Editing a nanobody against a Bacteroidota immunity protein

The target was an Immunity protein 35 domain-containing protein from Bacteroidota.

Target sequence: MITVEQARDIALAELARALPKYDFVLLDDETVTMPYGWIFWYNTRKYLETGDIMASTPGNAPFVVERSDGRIHYLPTGVPFPEALRKVERIIEAR

Starting nanobody, numbered sequentially along the chain: QVQLVESGGGLVQPGRSLRLSCAASGYDFELLQFAWYRQAPGKQRELVASILRIGRTAYADSVKGRFTISRDNGKNTVYLQMNSLKPEDTAVYYCNVQSFDYWGQGTQVTVSS

Predicted starting complex, target first:
């Protein structure tokens, strides 16, 4: 089991690993707590600080960090959000 | 079973106002971030305004100060209040759950004298 603070550190490390060219930050106020983990949202620092829509990146898939071990699951963005979330939840439940 | 339905478009004179609505059904509305996009003929769809789950907003420079995005979690509805409309705002306006490739049908806004 991990804490939300540990999950946030994992989320930040994933952003740095996957997209090191961008100054991505977590949208902390957008984080959703679930029994199985946390859903993290992110965008560029400039977008967050200025509201400049030109600084935003489209198609930023949110991801779940699992409470049990910190495993990361991106939500598939090619389907509606409720379907995407259910797909991730089924994977988590099967573990 | 999930739906995004835009309404409120129409033909208006420059300088007038319209309010667009986007009714969402089959969603956990309170978990979602929403955006309005628009697409003029022959152009790519462009992001106009966004609203985060907690209500924080962002706007394209071309509409800042004139358009206001808002949400009503009790009605599962997102709004776009469009003031001081210009001919350049003529487009089909689409509601979207931000980051996700699922779109409403769009509503036509035409600004012409």

All structures and binding outcomes described here were computed, and none was measured.

The first variant put lysine in place of Phe100 and phenylalanine in place of Tyr102, both in the nanobody's CDR3. Computed binding went down. In the parent, the best design so far, Phe100 lay against the target's Trp41, Pro62, Leu75, Thr77 and Phe81, and Tyr102 against its Pro80. The variant could not be placed reliably, though a charge would probably suit that largely nonpolar pocket poorly.

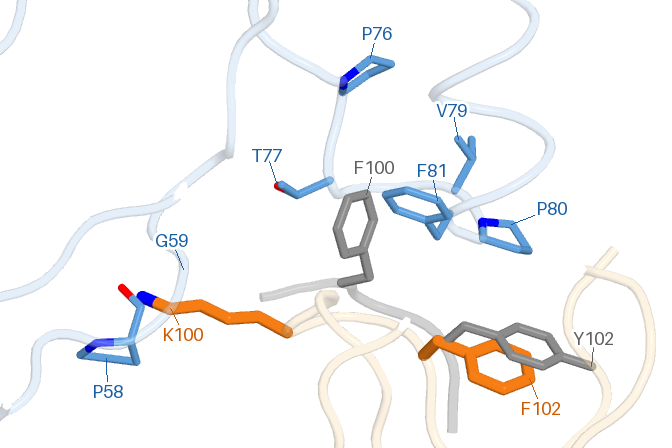
Lysine for Phe100 and phenylalanine for Tyr102, laid onto the parent's pose near target Pro80 and Phe81, with old side chains gray, new ones orange and target residues blue. Dashes in these pictures mark polar contacts in a single prediction; only those that persist from model to model count as bonds in the text.

Phenylalanine in place of Tyr59, in CDR2, left predicted binding about the same. Either ring only grazed the target's Gly51 and Ile53, so the tyrosine hydroxyl seemed to contribute little. The parent was kept.

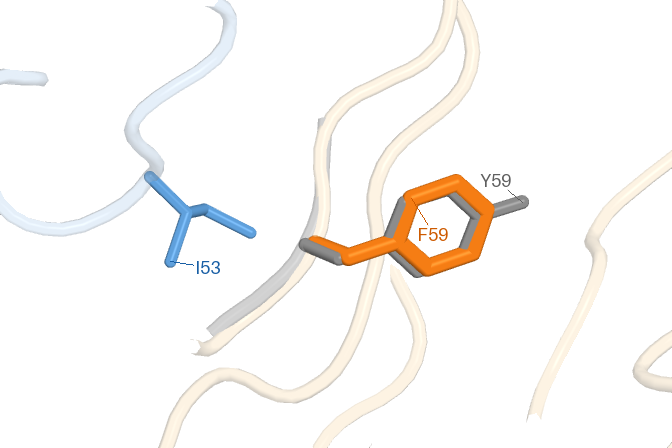
Phenylalanine in place of Tyr59, beside target Ile53.

With asparagine in place of Leu32 and phenylalanine in place of Gln33, both in CDR1, the nanobody was a poorer predicted binder. Leu32 had rested on the target's Phe81, while Gln33 touched its Trp41 and hydrogen-bonded to its Glu30. No dependable pose emerged. Asparagine is a polar partner for an aromatic ring, and phenylalanine cannot donate that hydrogen bond, so either edit could have been responsible.

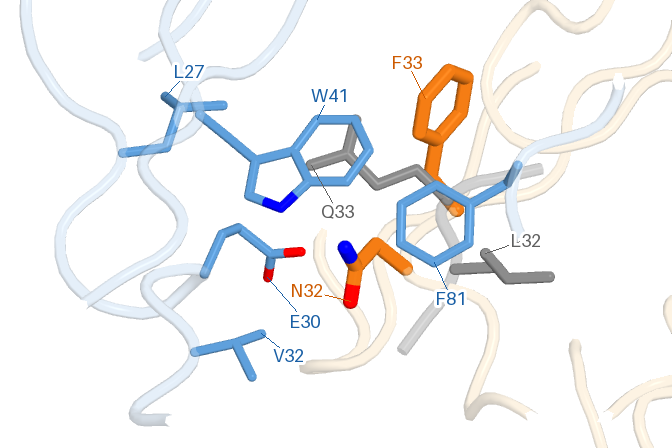
Asparagine for Leu32 and phenylalanine for Gln33, laid onto the parent's pose near target Glu30, Trp41 and Phe81.

Histidine in place of Leu31 in CDR1, together with isoleucine in place of Arg56 in CDR2, was predicted to weaken binding. The old side chains had met the target's Val32 and Leu48, respectively. The new arrangement was uncertain, but a more polar histidine may have been a poor substitute in the leucine-valine contact.

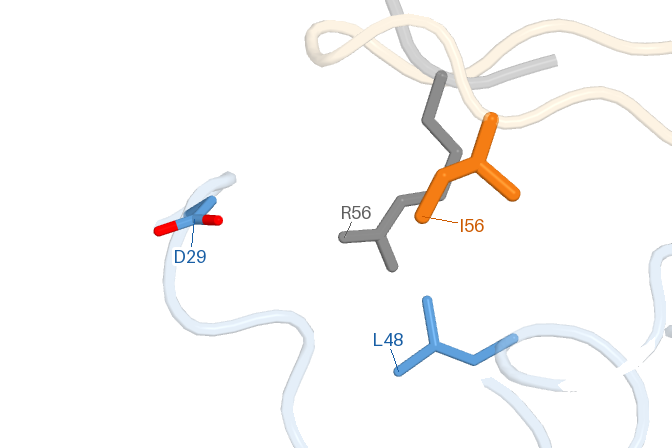
Isoleucine in place of Arg56, near target Asp29 and Leu48.

Another variant carried valine in place of Phe100 and methionine in place of Tyr102, and computed binding went down. Both edits kept hydrophobic side chains while removing the rings that had met the target's Trp41, Phe81 and Pro80. The model gave no firm placement, so a loss of shape fit is only a possible explanation.

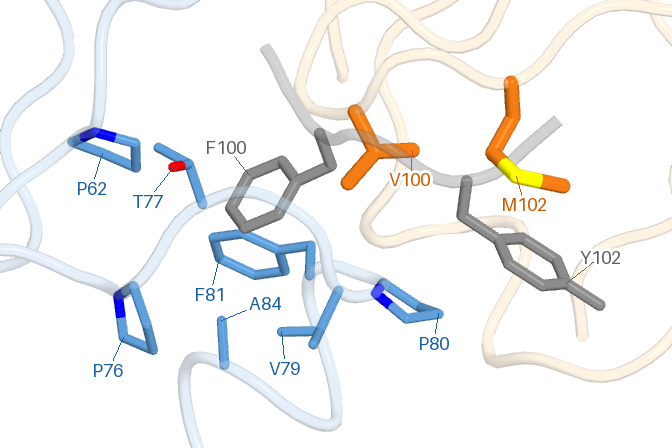
Valine for Phe100 and methionine for Tyr102, near target Pro62, Pro80 and Phe81.

Phenylalanine in place of Tyr27 in CDR1 and tryptophan in place of Tyr59 gave a poorer predicted binder. Tyr27 had leaned on the target's Pro82, and Tyr59 had hardly reached the target. With the variant's pose unresolved, these contacts did not explain the loss.

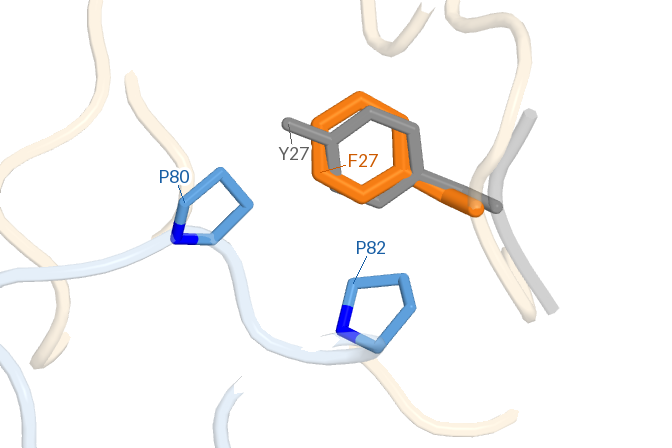
Phenylalanine in place of Tyr27, near target Pro80 and Pro82.

When glutamine went in place of Arg56 and glycine in place of Asp101 in CDR3, computed binding dropped. Arg56 had touched the target's Leu48, while Asp101 lay against its Gly78 and shared a backbone hydrogen bond with its Thr77. Glycine can make that bond too, but may have loosened the loop. There was no trustworthy pose to check this against.

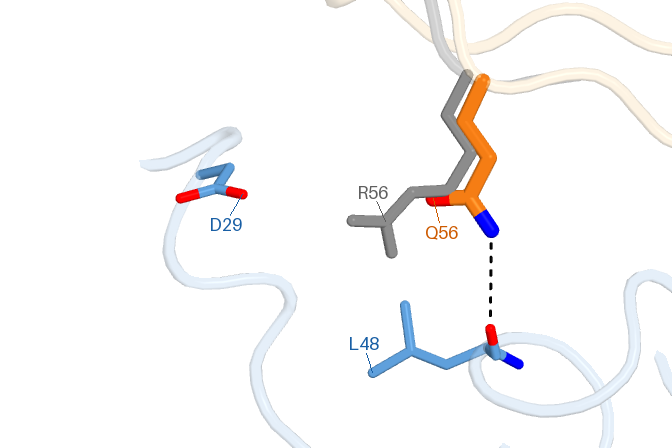
Glutamine in place of Arg56, near target Asp29 and Leu48.

Phenylalanine in place of Tyr27, this time with valine in place of Gln33, was predicted to weaken binding. The ring that had met the target's Pro82 was retained, but valine lacks the amide that had bonded to its Glu30. The variant's position was unclear, and neither edit could be singled out.

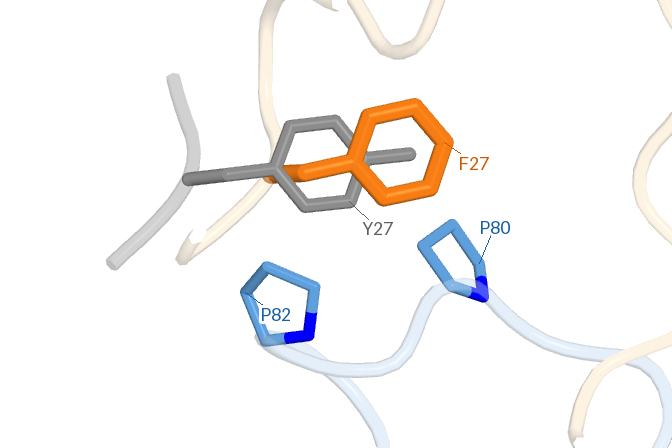
Phenylalanine for Tyr27, with target Pro80 and Pro82.

A variant with phenylalanine in place of Arg56 and threonine in place of Ser99 in CDR3 was a poorer predicted binder. Arg56 had contacted the target's Leu48, and Ser99 had hydrogen-bonded to the backbone of its Asn60. Threonine keeps a hydroxyl but adds a methyl group that may have crowded the site, although no convincing pose showed this.

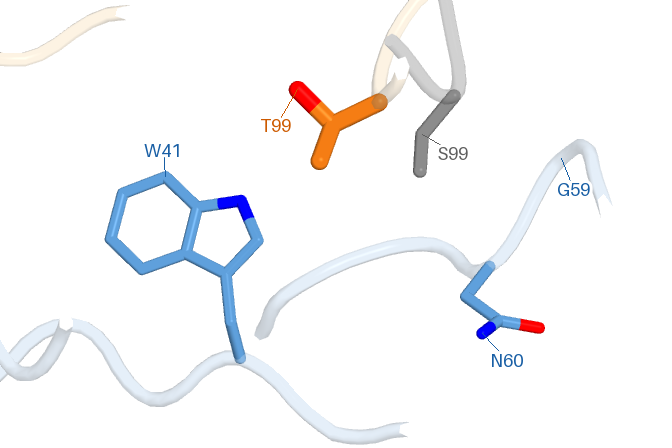
Threonine in place of Ser99, near target Trp41, Gly59 and Asn60.

Leucine in place of Ser99, as the only edit, lowered computed binding. Leucine is bulkier and cannot make the side-chain bond to the target's Asn60. Its placement was again uncertain, but both substitutions were consistent with a preference for a small side chain here. The starting design remained the parent.

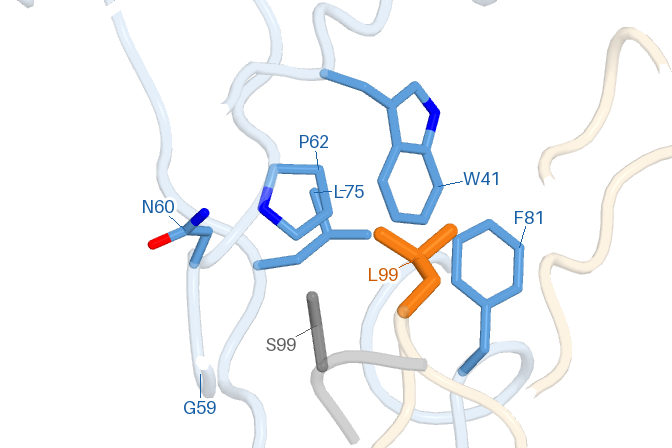
Leucine for Ser99, laid onto the parent's pose near target Trp41, Asn60 and Phe81.

Lysine in place of Ile54, in CDR2, was predicted to strengthen binding. Isoleucine had lain against the target's Asp29 and Glu30, with a backbone hydrogen bond to Glu30. Lysine kept that bond and the contact with Asp29. No salt bridge appeared, but a positive charge plausibly suited this acidic patch better than a hydrocarbon did. This variant became the parent.

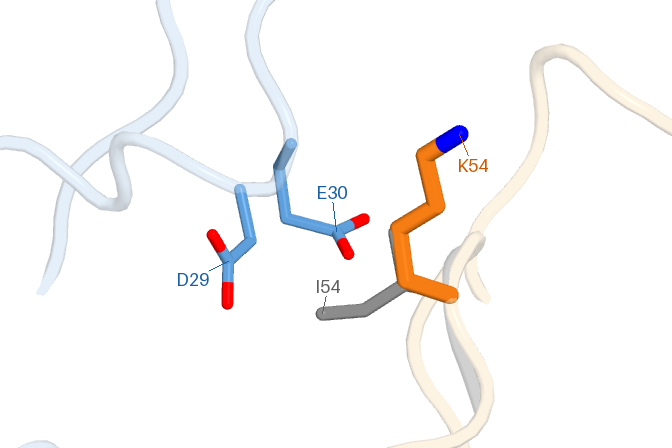
Lysine in place of Ile54, beside target Asp29 and Glu30.

Tyrosine in place of Phe100, on the new parent, sent computed binding sharply down, and the variant had no well-defined pose. The only addition was a hydroxyl, which suggests that the pocket formed by the target's Trp41, Pro62, Leu75, Thr77 and Phe81 had no room or bonding partner for it.

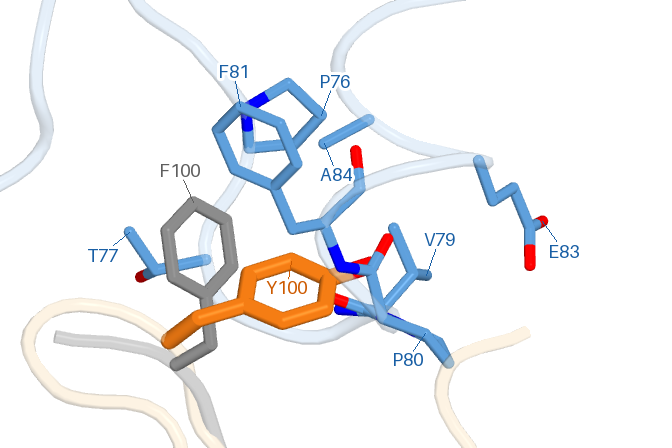
Tyrosine for Phe100, laid onto the parent's pose near target Thr77, Val79 and Phe81.

Pairing tyrosine in place of Phe100 with methionine in place of Leu52, in CDR2, made a poorer predicted binder than the parent. Here the nanobody shifted on the target. Tyr100 sat outside the pocket, on the target's Gly78, Val79 and Pro80, and Met52 added the target's Leu27 and Trp41 to leucine's contact with Glu30. CDR1 gained contacts with the target's Pro80 and Pro82 but lost those with Val32 and Phe81, along with its hydrogen bond to Glu30. The gains apparently did not cover the losses.

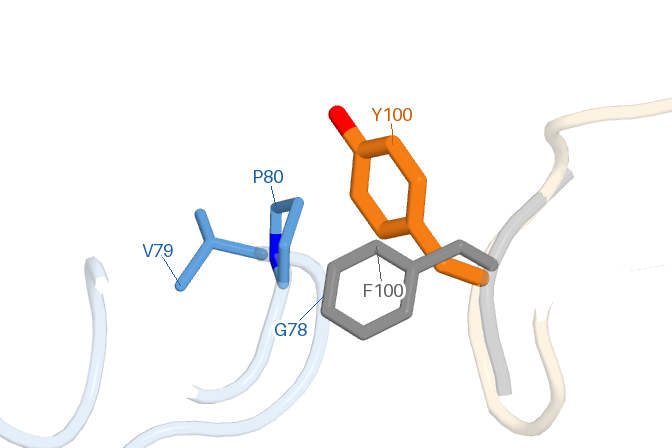
Tyrosine for Phe100 near target Gly78, Val79 and Pro80, with the parent laid onto the new pose.

With methionine in place of Arg53 in CDR2 and threonine in place of Phe100, computed binding went up. The pose shifted here too, and Thr100 settled outside the pocket, on the target's Val79 and Pro80. Arg53 had formed a salt bridge with the target's Glu30 and hydrogen bonds to the backbone of Glu30 and Thr31. Met53 kept a backbone bond to Glu30 and reached the target's Trp41 and Phe81, rings that Phe100 had covered before.

CDR1 traded contacts much as in the previous variant, and the nanobody's Tyr27 also gained a hydrogen bond to the target's Glu83. Methionine may have taken over part of phenylalanine's hydrophobic role, though neither edit was tested alone. Both joined Lys54 in the new parent.

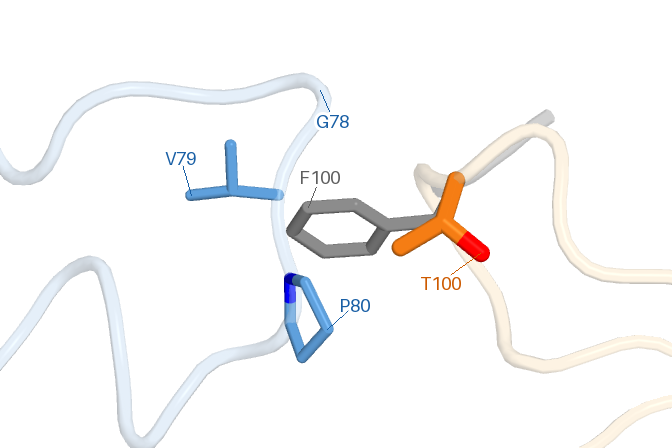
Threonine for Phe100 near target Gly78, Val79 and Pro80, with the parent laid onto the new pose.

Phenylalanine in place of Arg56 and arginine in place of Tyr59 produced a much better predicted binder. Phe56 gave up arginine's salt bridge with the target's Asp29, kept its contacts with Glu30 and Tyr47, and added Leu48. Arg59 preserved the backbone hydrogen bonds that Tyr59 made to the target's Gly51 and Ile53 in the shifted pose, and its side chain added a bond to the Gly51 backbone. Nearby, the nanobody's Ala60 replaced Ala58 against the target's Ile53, and its Lys64 lost a bond to the target's Thr50.

Phe56 had earlier been part of a poorer variant, but with a different partner edit and before the shift. Here it may have offered the target's Tyr47 and Leu48 a better nonpolar surface, although the credit belonged to the pair. Both edits were carried forward.

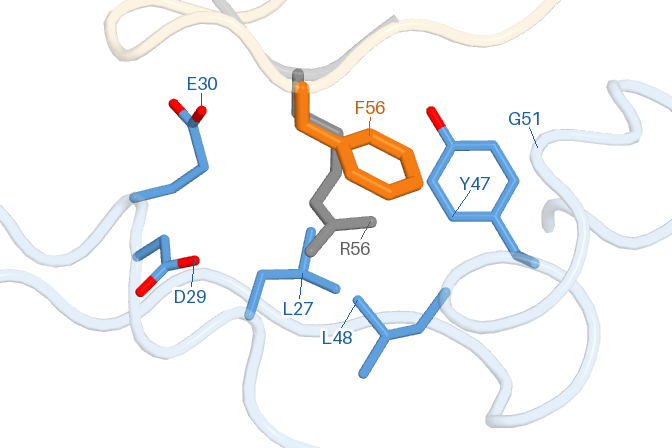
Phenylalanine in place of Arg56, near target Asp29, Glu30, Tyr47 and Leu48.

Arginine in place of both Met53 and Phe56, restoring the starting residues, was predicted to weaken binding greatly. Arg53 formed a salt bridge with the target's Glu30 and still touched Trp41 and Phe81, but lost Val32. Arg56 bridged to the target's Asp29 but left Glu30, Tyr47 and Leu48, and the nanobody's Gly55 lost its backbone bond to Glu30. The salt bridges seemed a poor exchange for close packing and backbone bonds.

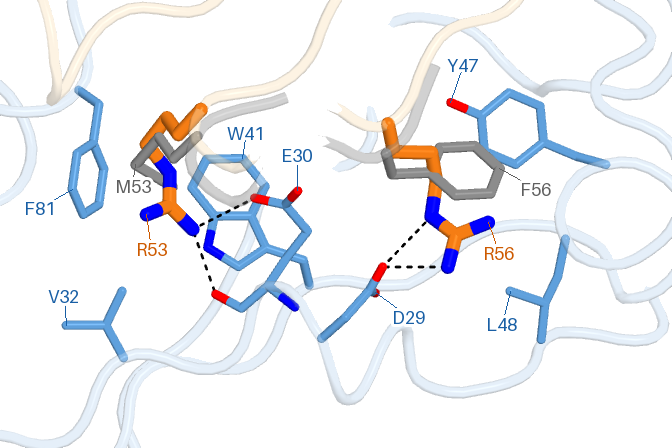
Arginines for Met53 and Phe56, among target Asp29, Glu30, Trp41, Tyr47 and Phe81.

Computed binding fell steeply with isoleucine in place of Arg59 and tryptophan in place of Tyr102. Trp102 rested on the target's Pro80 as tyrosine had, whereas Ile59 only brushed the target's Gly51 and Ile53 and lost arginine's hydrogen bonds to them. The nanobody's Tyr27 also lost its bond to the target's Glu83. A branched side chain may have disturbed the backbone pairing, but tryptophan could have contributed too.

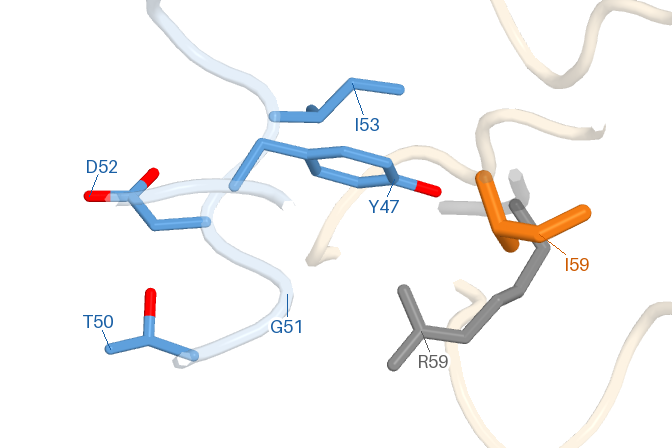
Isoleucine in place of Arg59, near target Gly51, Asp52 and Ile53.

Serine in place of Gln33, combined with arginine in place of Phe56, gave a far poorer predicted binder. Gln33 had touched the target's Trp41, while the shorter serine made no lasting contact. Arg56 retained the target's Glu30 and Tyr47 and gained Leu27 and a salt bridge with Asp29, but lost Leu48. The nanobody's Met53 also slipped off the target's Val32. Once more, an added charge pair apparently failed to offset lost nonpolar contact.

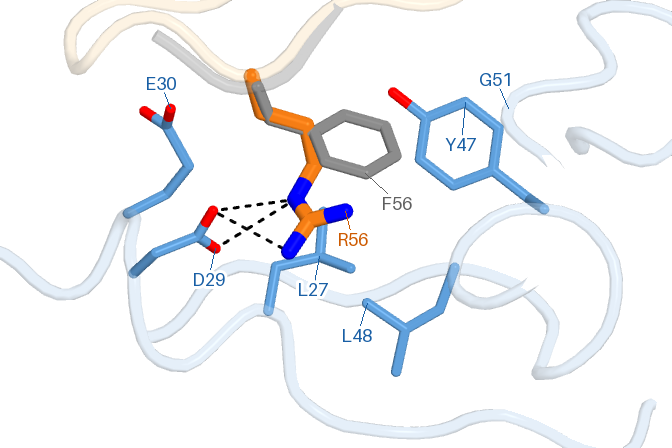
Arginine in place of Phe56, near target Leu27, Asp29, Tyr47 and Leu48.

Leucine in place of Ser50 in CDR2 and glutamine in place of Arg59 were predicted to weaken binding substantially. Leu50, like serine, scarcely met the target's Tyr47. Gln59 kept the backbone pairing with the target's Gly51 and Ile53 but lacked arginine's extra bond to Gly51, and the nanobody's Ala60 lost touch with Ile53. Losing that bond, or a positive charge near the target's Asp52, may have mattered, though these small changes did not fully explain so large a drop.

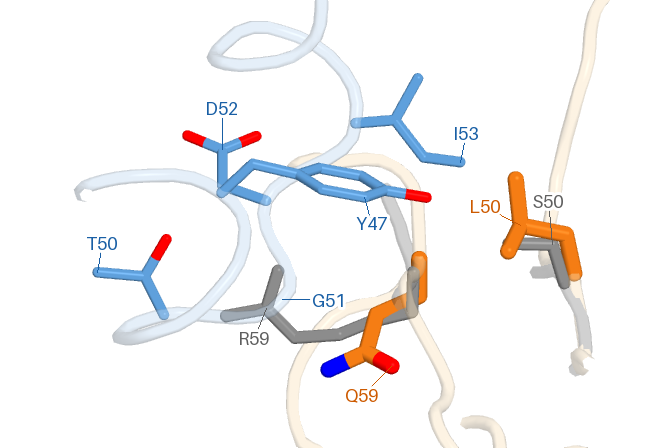
Leucine for Ser50 and glutamine for Arg59, near target Tyr47, Gly51 and Ile53.

The best design overall was the parent carrying Met53, Lys54, Phe56, Arg59 and Thr100. It was a far better predicted binder than the starting nanobody, and its interface was modelled with confidence.

Final sequence: QVQLVESGGGLVQPGRSLRLSCAASGYDFELLQFAWYRQAPGKQRELVASILMKGFTARADSVKGRFTISRDNGKNTVYLQMNSLKPEDTAVYYCNVQSTDYWGQGTQVTVSS

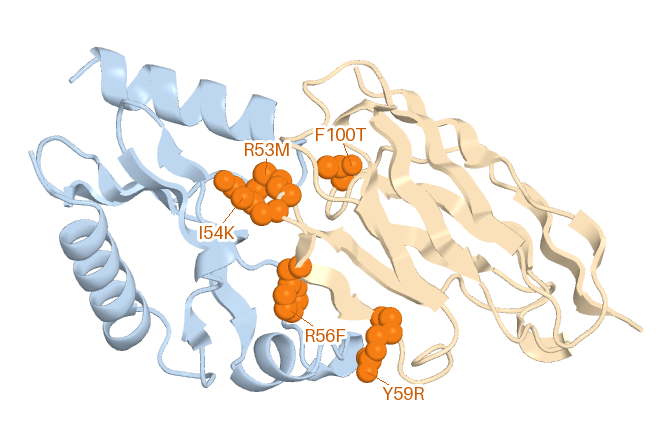
The final complex, with the target pale blue, the nanobody pale orange and the side chains that differ from the start as orange spheres.

On this target, the predictions favored an interface centered on CDR2, with the backbone of nanobody residues 53 to 56 bonding to the target's Glu30. They favored a flexible hydrophobic side chain at position 53 against the target's Val32, Trp41 and Phe81, lysine at 54 beside its Asp29 and Glu30, an aromatic ring at 56 against its Tyr47 and Leu48, and arginine at 59 bonding to its Gly51. Around these, the nanobody's Tyr27, Leu31, Leu32, Thr100 and Tyr102 covered the target's stretch from Gly78 to Glu83, and its Gln33 met the target's Trp41. Of the retained edits, only Lys54 was tested alone, so the others are best kept in their pairs.

The predictions argued against tyrosine at position 100, and against removing Phe100 without another side chain, such as Met53, to cover the aromatic patch. They also disfavored variants that enlarged Ser99 in the starting pose or replaced Gln33 or Arg59. Despite the target's acidic residues, they did not favor returning to arginine at 53 and 56, where salt bridges came at the expense of nonpolar contact.